How does a small protein grip a surface where oily side chains, charges and bare backbone all lie close together? That is the problem posed by this site on a protein-tyrosine-phosphatase from Halobacteria, where an exposed strand runs beside helices bearing both hydrophobic and charged residues. Any polar group that a binder covers gives up water and needs something in return.

The target sequence: MPGDESPSGRPPTSGQPWTVADEDVLVRPFGYVHDEAVVVRVDDREAYIGNVHAADPSAHEHAFAHVLTLTDDPQPSTTHHRPFEDSLDHDAAAFRDAVDTARTLLARDGATLVHCRAGVSRSSAVLATAIAATGDRRFRDALDDVQTARPFAMPNPALVESAVVYLAADADREPNRST

The starting design, a 67-residue minibinder: MSLKELLEIALELKKFFKEKGIDVEKILAYEIDNGYYLIVFTDDKIYFVNDEGIISYDEVIERYRKK

Here is the predicted structure of the unmutated complex.
């Protein structure tokens, strides 16, 4: 397997969404990989989150105008490739580039897919951050939209830190406080 | 650490913030190799919590600005 993540990182047999231990406490048991395409529309947007199989047009019936791929390798329908690792020490500049790209694609006509390997961590972080920035919304509210659509979605904690940093920098450019 | 232990930490944290007048809206809780990490969304700020302490949104931003 040159340049890609191994399936050996599969979770134990859990096919379940995040554990909701209380109404407002989500506990991430472990990473999750699904062998079939995961294609999930986020709220009423033309934005989709998915796994690696979502970027294979032979695996499902959805057509996307834009496919933002966050995995190490591009996929059959990839239009924009912005790879970074799903790790606690990921490349923060690559994360920012991915978010910037997602924002651009969401502003265009046509459906946008943002995907990673499992459709859990990287894609949810990028998409939620892009939604928050584009709509001038709190990150929490944008992440809630993604998690409501896909209960498995939950970015690793370092990606949440990167999202917060991105949004703070974005806000500094916008509200040079003439508003 | 077990799921039960992680949940107990999250619930104790909700009580901690409530005693300070801060409403917790959502917690994302993660087991990591050397402990835990929690992201606490409140009506005020986002807090990042591990077994060493609590880091506020402003502190994370300042760390970024020093890089």
């Amino acid at each position: 397997m040159p340049g890609d993540e191994s399936p050996s990182g599969r979770p134990p047999t859990s096919g379940q969404p995040w554990t909701v231990a209380d109404e407002d406490v989500l506990v991430r048991p472990f990473g999750y990989v699904h062998d079939e395409a995961v294609v999930v529309r986020v709220d009423d947007r033309e934005a989709y989150i998915g796994n690696v199989h979502a970027a294979d047009p032979s695996a499902h019936e959805h057509a996307f105008a834009h496919v933002l791929t966050l995995t190490d390798d591009p996929q059959p329908s990839t239009t924009h490739h912005r790879p970074f690792e799903d790790s606690l020490d990921h490349d923060a500049a690559a994360f920012r580039d991915a978010v910037d790209t997602a924002r651009t694609l969401l502003a265009r006509d046509g459906a946008t897919l943002v995907h990673c390997r499992a459709g859990v961590s990287r894609s949810s972080a990028v998409l939620a951050t892009a939604i928050a920035a584009t709509g001038d919304r709190r990150f929490r509210d944008a992440l809630d939209d993604v998690q409501t659509a896909r209960p498995f979605a939950m970015p690793n904690p370092a990606l949440v830190e990167s999202a917060v940093v991105y949004l703070a920098a974005d806000a500094d450019r916008e509200p040079n406080r003439s508003t | 650490m077990s799921l039960k232990e992680l949940l107990e930490i999250a619930l104790e944290l909700k009580k901690f913030f409530k005693e300070k007048g801060i409403d917790v809206e959502k917690i994302l809780a993660y087991e990591i190799d050397n402990g835990y990490y929690l992201i606490v969304f409140t009506d005020d700020k986002i807090y990042f919590v591990n077994d060493e302490g609590i880091i506020s949104y402003d502190e994370v931003i300042e760390r970024y600005r020093k890089k």

All structures and binding effects here are inferred by computation, not observed in experiments. Each mutant is made from the working design, the best one so far, and is compared with it.

What happens with E25L and I46M? The binder's E25 forms salt bridges with target R138 and R140, while I46 only grazes target V164. The mutant ranks about the same, so the starting design stays. L25 gives up the salt bridges, and M46 settles against target F139 and V164. The loss and the gain may cancel.

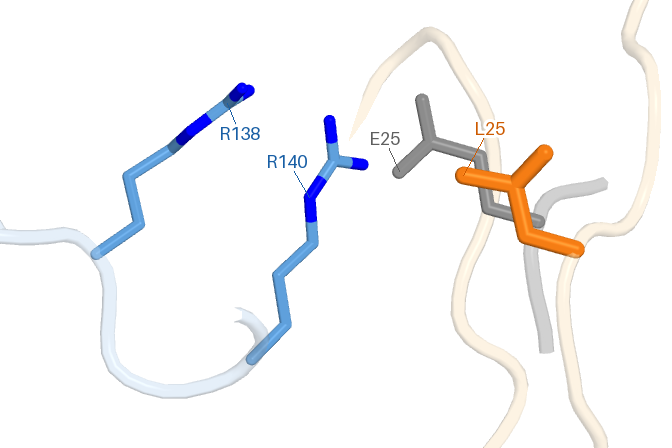
E25L beside target R138 and R140, with the old side chain gray, the new one orange and target residues blue. Here and below, any dashes link polar atoms that lie close in one sampled model; a bond that most other predictions lack is treated as absent in the text.

How about I27V with F48I? I27 pairs its backbone with target D24 and L26 and rests on V25, while F48 lies against target V160 and E161. This mutant ranks better and becomes the working design. V27 keeps the same contacts and I48 makes no steady ones, but elsewhere I32 reaches target L88 and Y64 hydrogen-bonds to target E161. The contacts offer no clear explanation for the gain.

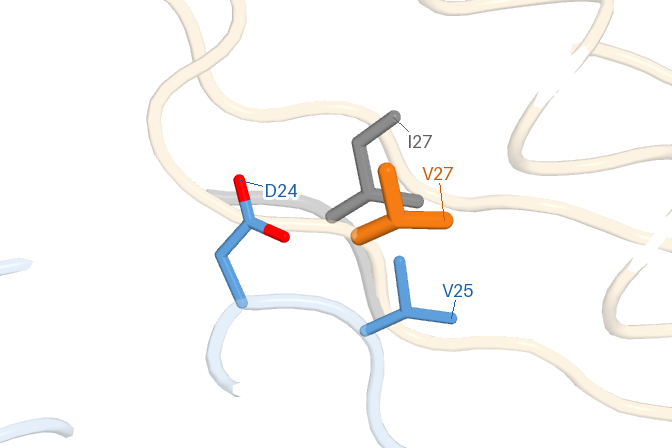
I27V with target D24 and V25.

What do K14N and R65M do? K14 pairs with the acidic target loop around D24, and R65 with target D172. The modelled interaction gets much weaker. N14 merely brushes target E23, and M65 lies on target A168 and A169. Losing salt bridges at both ends of the interface is the likely cause, though their separate shares are unknown.

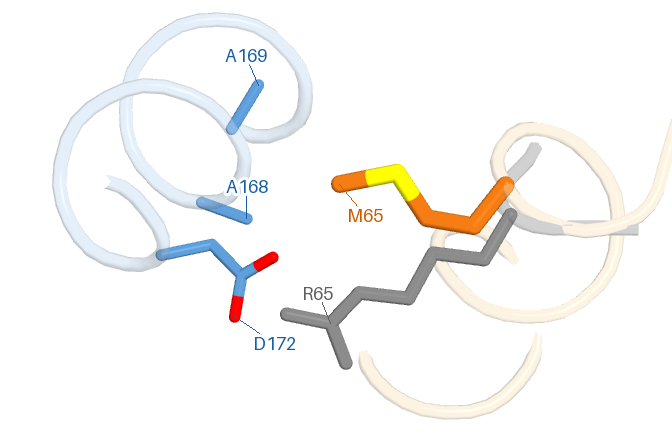
R65M near target A168, A169 and D172.

What if I48F restores the phenylalanine, alongside Y57D? I48 has no steady partner, and Y57 covers target V160 and V164. The result is superior by the score, and both mutations carry forward. F48 returns to target V160 and E161, D57 still touches target V164, and Y37 regains a hydrogen bond to target E161. The restored packing may help, but so may the change at 57.

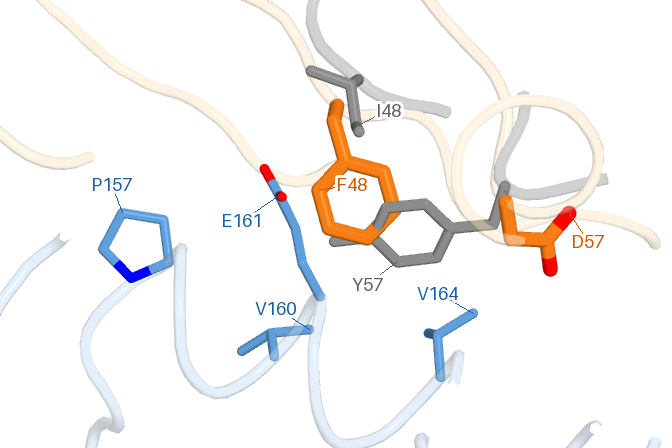
Y57D and I48F with target P157, V160, E161 and V164.

How do L7D, E25Q, K26R and F48Y fare together? L7 touches target V20, E25 pairs with target R138 and R140, K26 bonds to target D144 and Q147, and F48 covers target V160 and E161. The mutant ranks worse. Q25 and R26 make hydrogen bonds but no salt bridges, a plausible cost. D7 moves to target A21, and Y48 keeps the same neighbors.

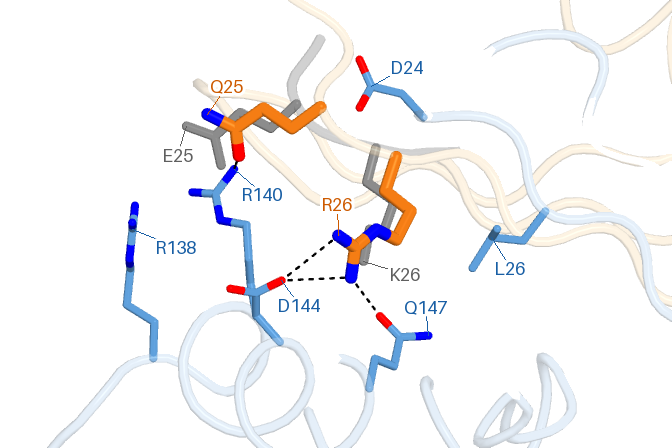
K26R and E25Q facing target R138, R140, D144 and Q147.

What comes of L7R and E31Q? L7 rests on target V20, and E31 on target F30. The ranking hardly moves, and neither mutation is kept. R7 hydrogen-bonds to target T19 and lies along A21 and V27, while Q31 makes only glancing contact. New contacts need not add up to a better design.

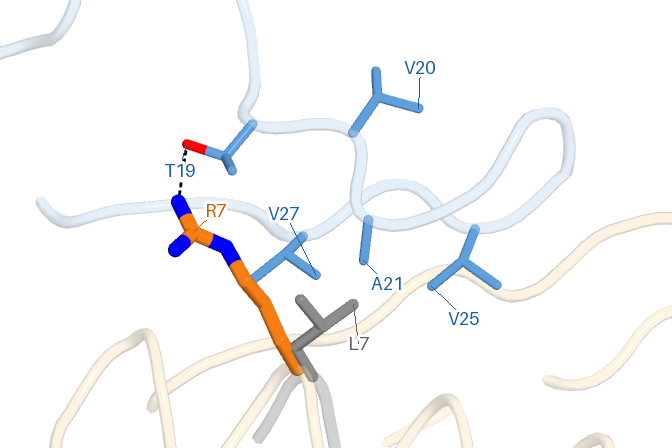
L7R among target T19, V20, A21 and V27.

And V27H with Y30E? V27 pairs with the target strand. Y30 spreads across target R28 and M154 through P157, hydrogen-bonding to the P155 backbone. This mutant is expected to be a weaker binder. H27 preserves the strand pairing, but E30 retains only target R28, now as a salt bridge. That charge pair probably cannot replace the ring's broad packing.

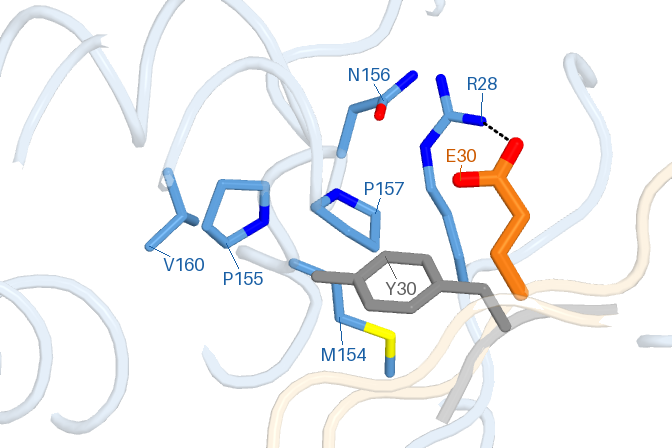
Y30E with target R28, M154, P155, N156 and P157.

What follows from L28K and I61S? L28 sits on target L26 and M154, and I61 on target V164 and A168. The design ranks far worse. K28 leaves target M154 and touches W18 and L26, while S61 scarcely reaches its neighbors. A charge and a small polar group are probably poor covers for these hydrophobic patches.

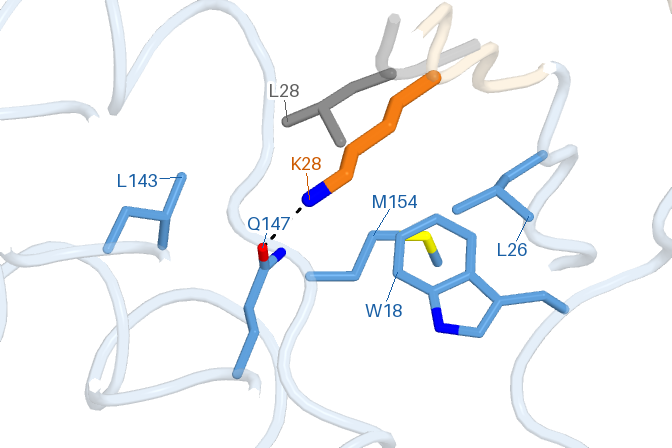
L28K among target W18, L26, Q147 and M154.

How does the design respond to L3I and F48L? L3 touches target W18 and V27, and F48 meets target V160 and E161. It is inferior by the score. I3 trades target W18 for T19, and L48 loses target V160. Ring loss is an incomplete explanation, since isoleucine at 48 was part of an earlier improvement.

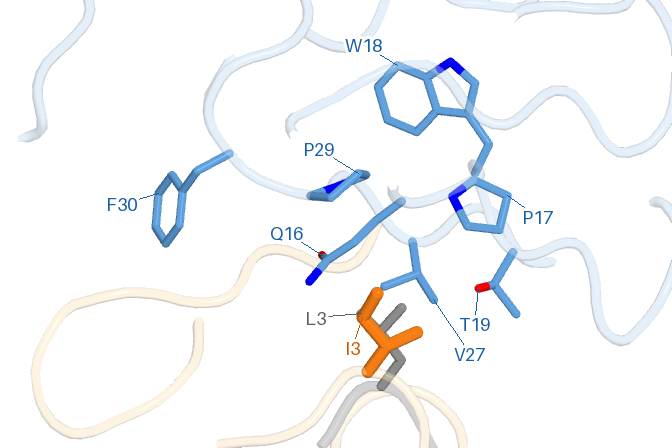
L3I near target W18, T19 and V27.

What about K14R with D57G? K14 forms a salt bridge with target D24, and D57 leans on target V164. The modelled interaction is essentially unchanged, so the working design stays. R14 pairs with target D22 and D24, suggesting that either positive side chain serves. G57 nearly loses target V164, which F48 picks up.

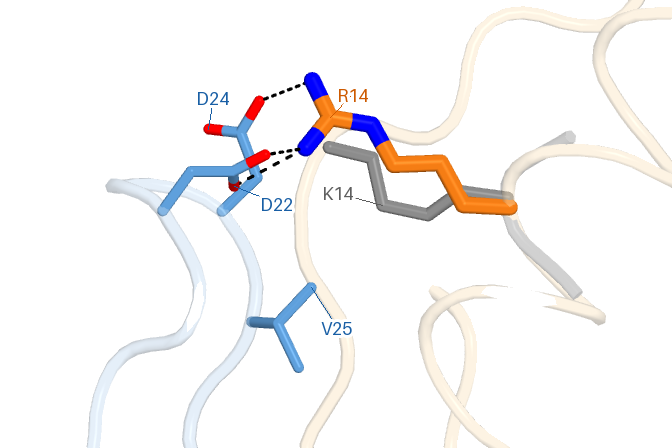
K14R beside target D22, D24 and V25.

Where do L7A and V27I lead? L7 contacts target V20, and V27 pairs with the target strand over V25. The mutant ranks about level and is set aside. A7 only skims the target, L11 gains contact with target D22, and I27 does what valine did. Position 7 seems not to need a large side chain.

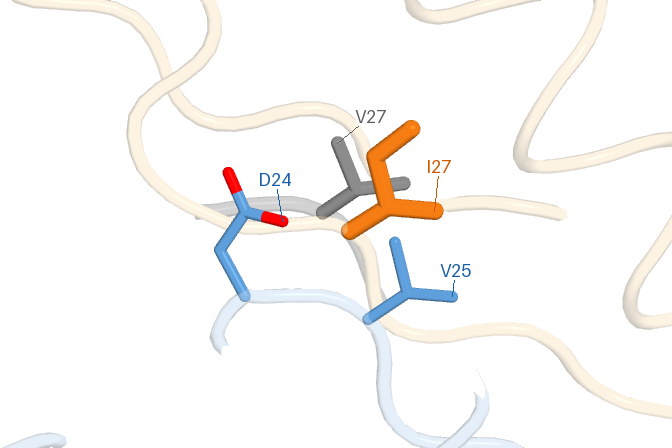
V27I next to target D24 and V25.

What is the effect of adding hydroxyls through F41Y and F48Y? F41 lies on target F139 and R140, and F48 on target V160 and E161. The mutant is expected to be a much weaker binder. Y48 holds its contacts, but Y41 is left with only faint ones. The hydroxyl may not fit at 41, although Y48 also appeared in an earlier setback and could share the blame.

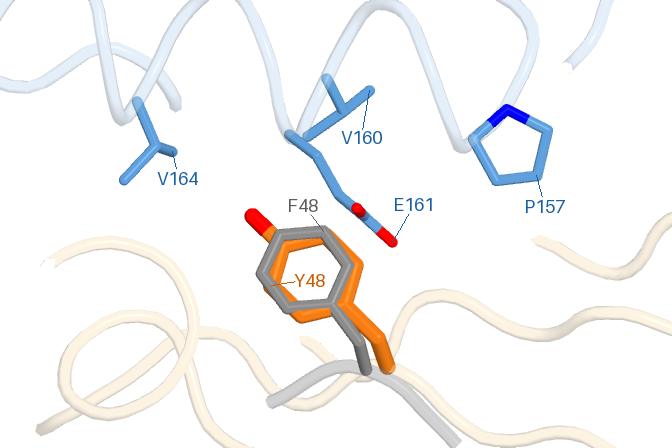
F48Y with target P157, V160, E161 and V164.

How do D33Q and V60E compare? D33 has no steady target contact, and V60 just brushes target E161 and V165. The modelled interaction gets weaker. Neither new residue finds a partner, and the binder's second helix loses packing on target V164, V165 and A168. Repulsion between binder E60 and target E161 may be responsible.

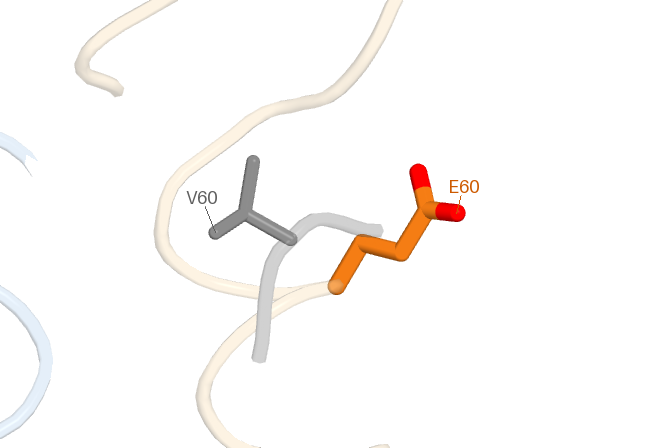
V60E, with the old binder laid onto the new pose and no target residue near enough to draw.

What do L13M, I22F, V27I and I55R do together? Of the old residues, only V27 steadily touches the target, along its strand. The mutant ranks better and becomes the working design. R55 forms a salt bridge with target E161, F48 extends to target V164, and the T42 backbone bonds to target R140. M13 and F22 make no lasting contact, and I27 keeps the pairing. The salt bridge is an attractive explanation, but no mutant isolates it.

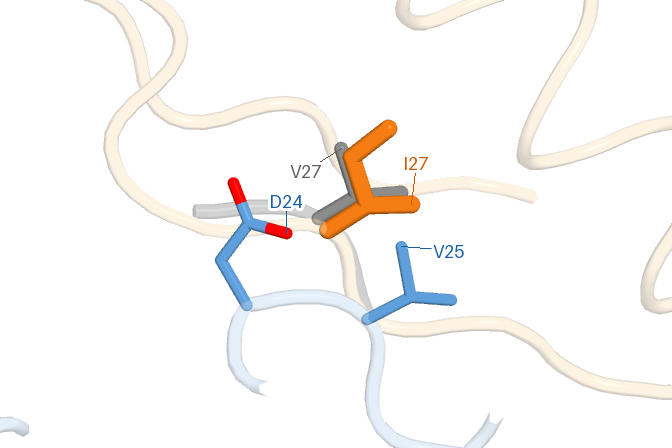
V27I alongside target D24 and V25.

What happens with K26H, D57Y, I61Y and Y64Q? K26 bonds to target D144 and Q147, D57 grazes target V164, and I61 and Y64 cover target V164, V165 and A168. The result is inferior by the score. The binder shifts, H26 turns to target D24 and R140, and Y61 and Q64 leave their patch, though Y57 gains packing. The lost salt bridge and displaced helix contacts may both matter.

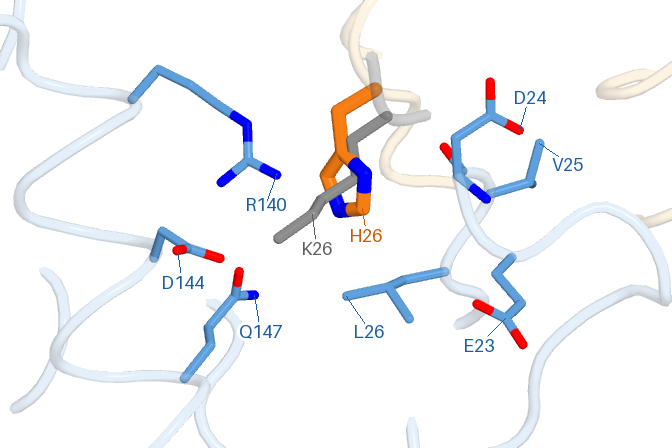
K26H among target D24, L26, R140, D144 and Q147.

How about L3I, E25Y, A29Q and F48K? L3 touches target V27, E25 pairs with target R140, A29 bonds to the target strand, and F48 spans target V160, E161 and V164. This combination ranks far worse. Q29 keeps the backbone bonds, but I3 loosens, Y25 loses the salt bridge, and K48 pairs with target E161 while abandoning both valines. Several losses probably accumulate.

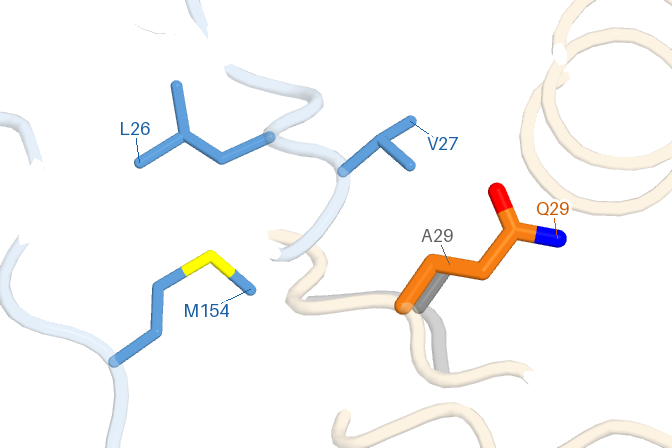
A29Q with target L26, V27 and M154.

What do L7K and I39V change? L7 now rests on target V27, and I39 on target P157 and V160. By the score there is little difference, and the working design stands. K7 lies along target A21 and V27, while V39 keeps the same partners. A slightly smaller hydrophobic residue appears sufficient at 39.

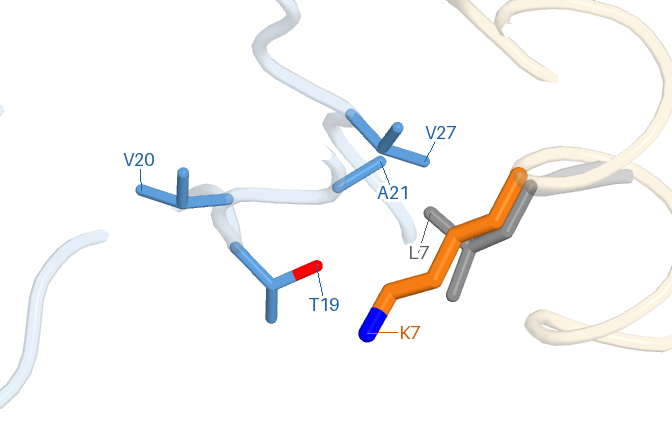
L7K near target T19, V20, A21 and V27.

What comes of L28Q with I39R? L28 covers target L26 and M154, and I39 covers target P157 and V160. The mutant ranks far worse. It cannot be placed reliably on the target, so there are no new contacts to interpret. Putting polar and charged groups into the hydrophobic center is the likely problem.

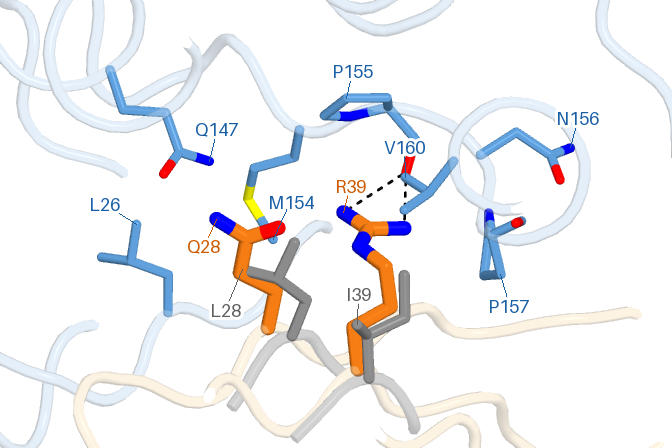
L28Q and I39R with target L26, M154, P157 and V160.

The best design overall carries L13M, I22F, I55R and Y57D, with positions 27 and 48 back at their original residues. It ranks far better than the start, and its interface is predicted with confidence.

Its sequence: MSLKELLEIALEMKKFFKEKGFDVEKILAYEIDNGYYLIVFTDDKIYFVNDEGIRSDDEVIERYRKK

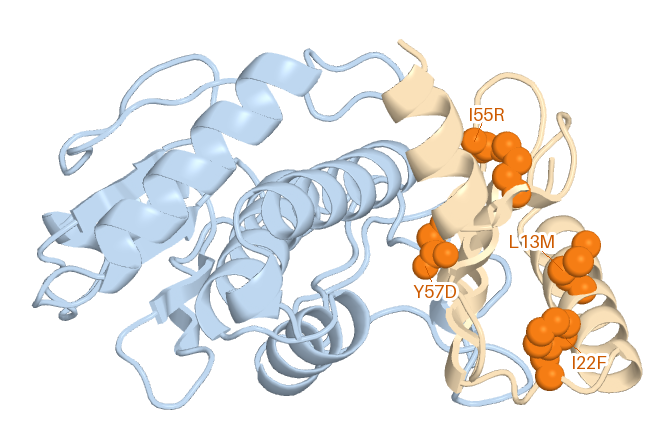
The final complex, with the target pale blue, the binder pale orange and side chains that differ from the start as orange spheres.

The predictions favor a binder that pairs with the target's exposed strand through the backbone of positions 27 and 29, with isoleucine or valine at 27. Beside that pairing, they favor hydrophobic cover: leucine at 28 for target L26 and M154, isoleucine or valine at 39 for target P157 and V160, phenylalanine at 41, and isoleucine at 61 for target V164 and A168. Tyrosine at 30 supplies both packing and a hydrogen bond. Phenylalanine suits 48, though the evidence there is mixed, and position 7 tolerates varied side chains.

Around the rim, the favored charges complement the target: lysine or arginine at 14 for target D22 and D24, K26 for target D144, R55 for target E161, and R65 for target D172. The pairing of E25 with target R140 looks more negotiable. Because the mutations came in groups, these assignments remain inferences. The predictions argue against polar or charged replacements at 28, 39 and 61, extra hydroxyls on the rings at 41 and 48, an acid at 60 beside target E161, and giving up broad aromatic packing for a salt bridge.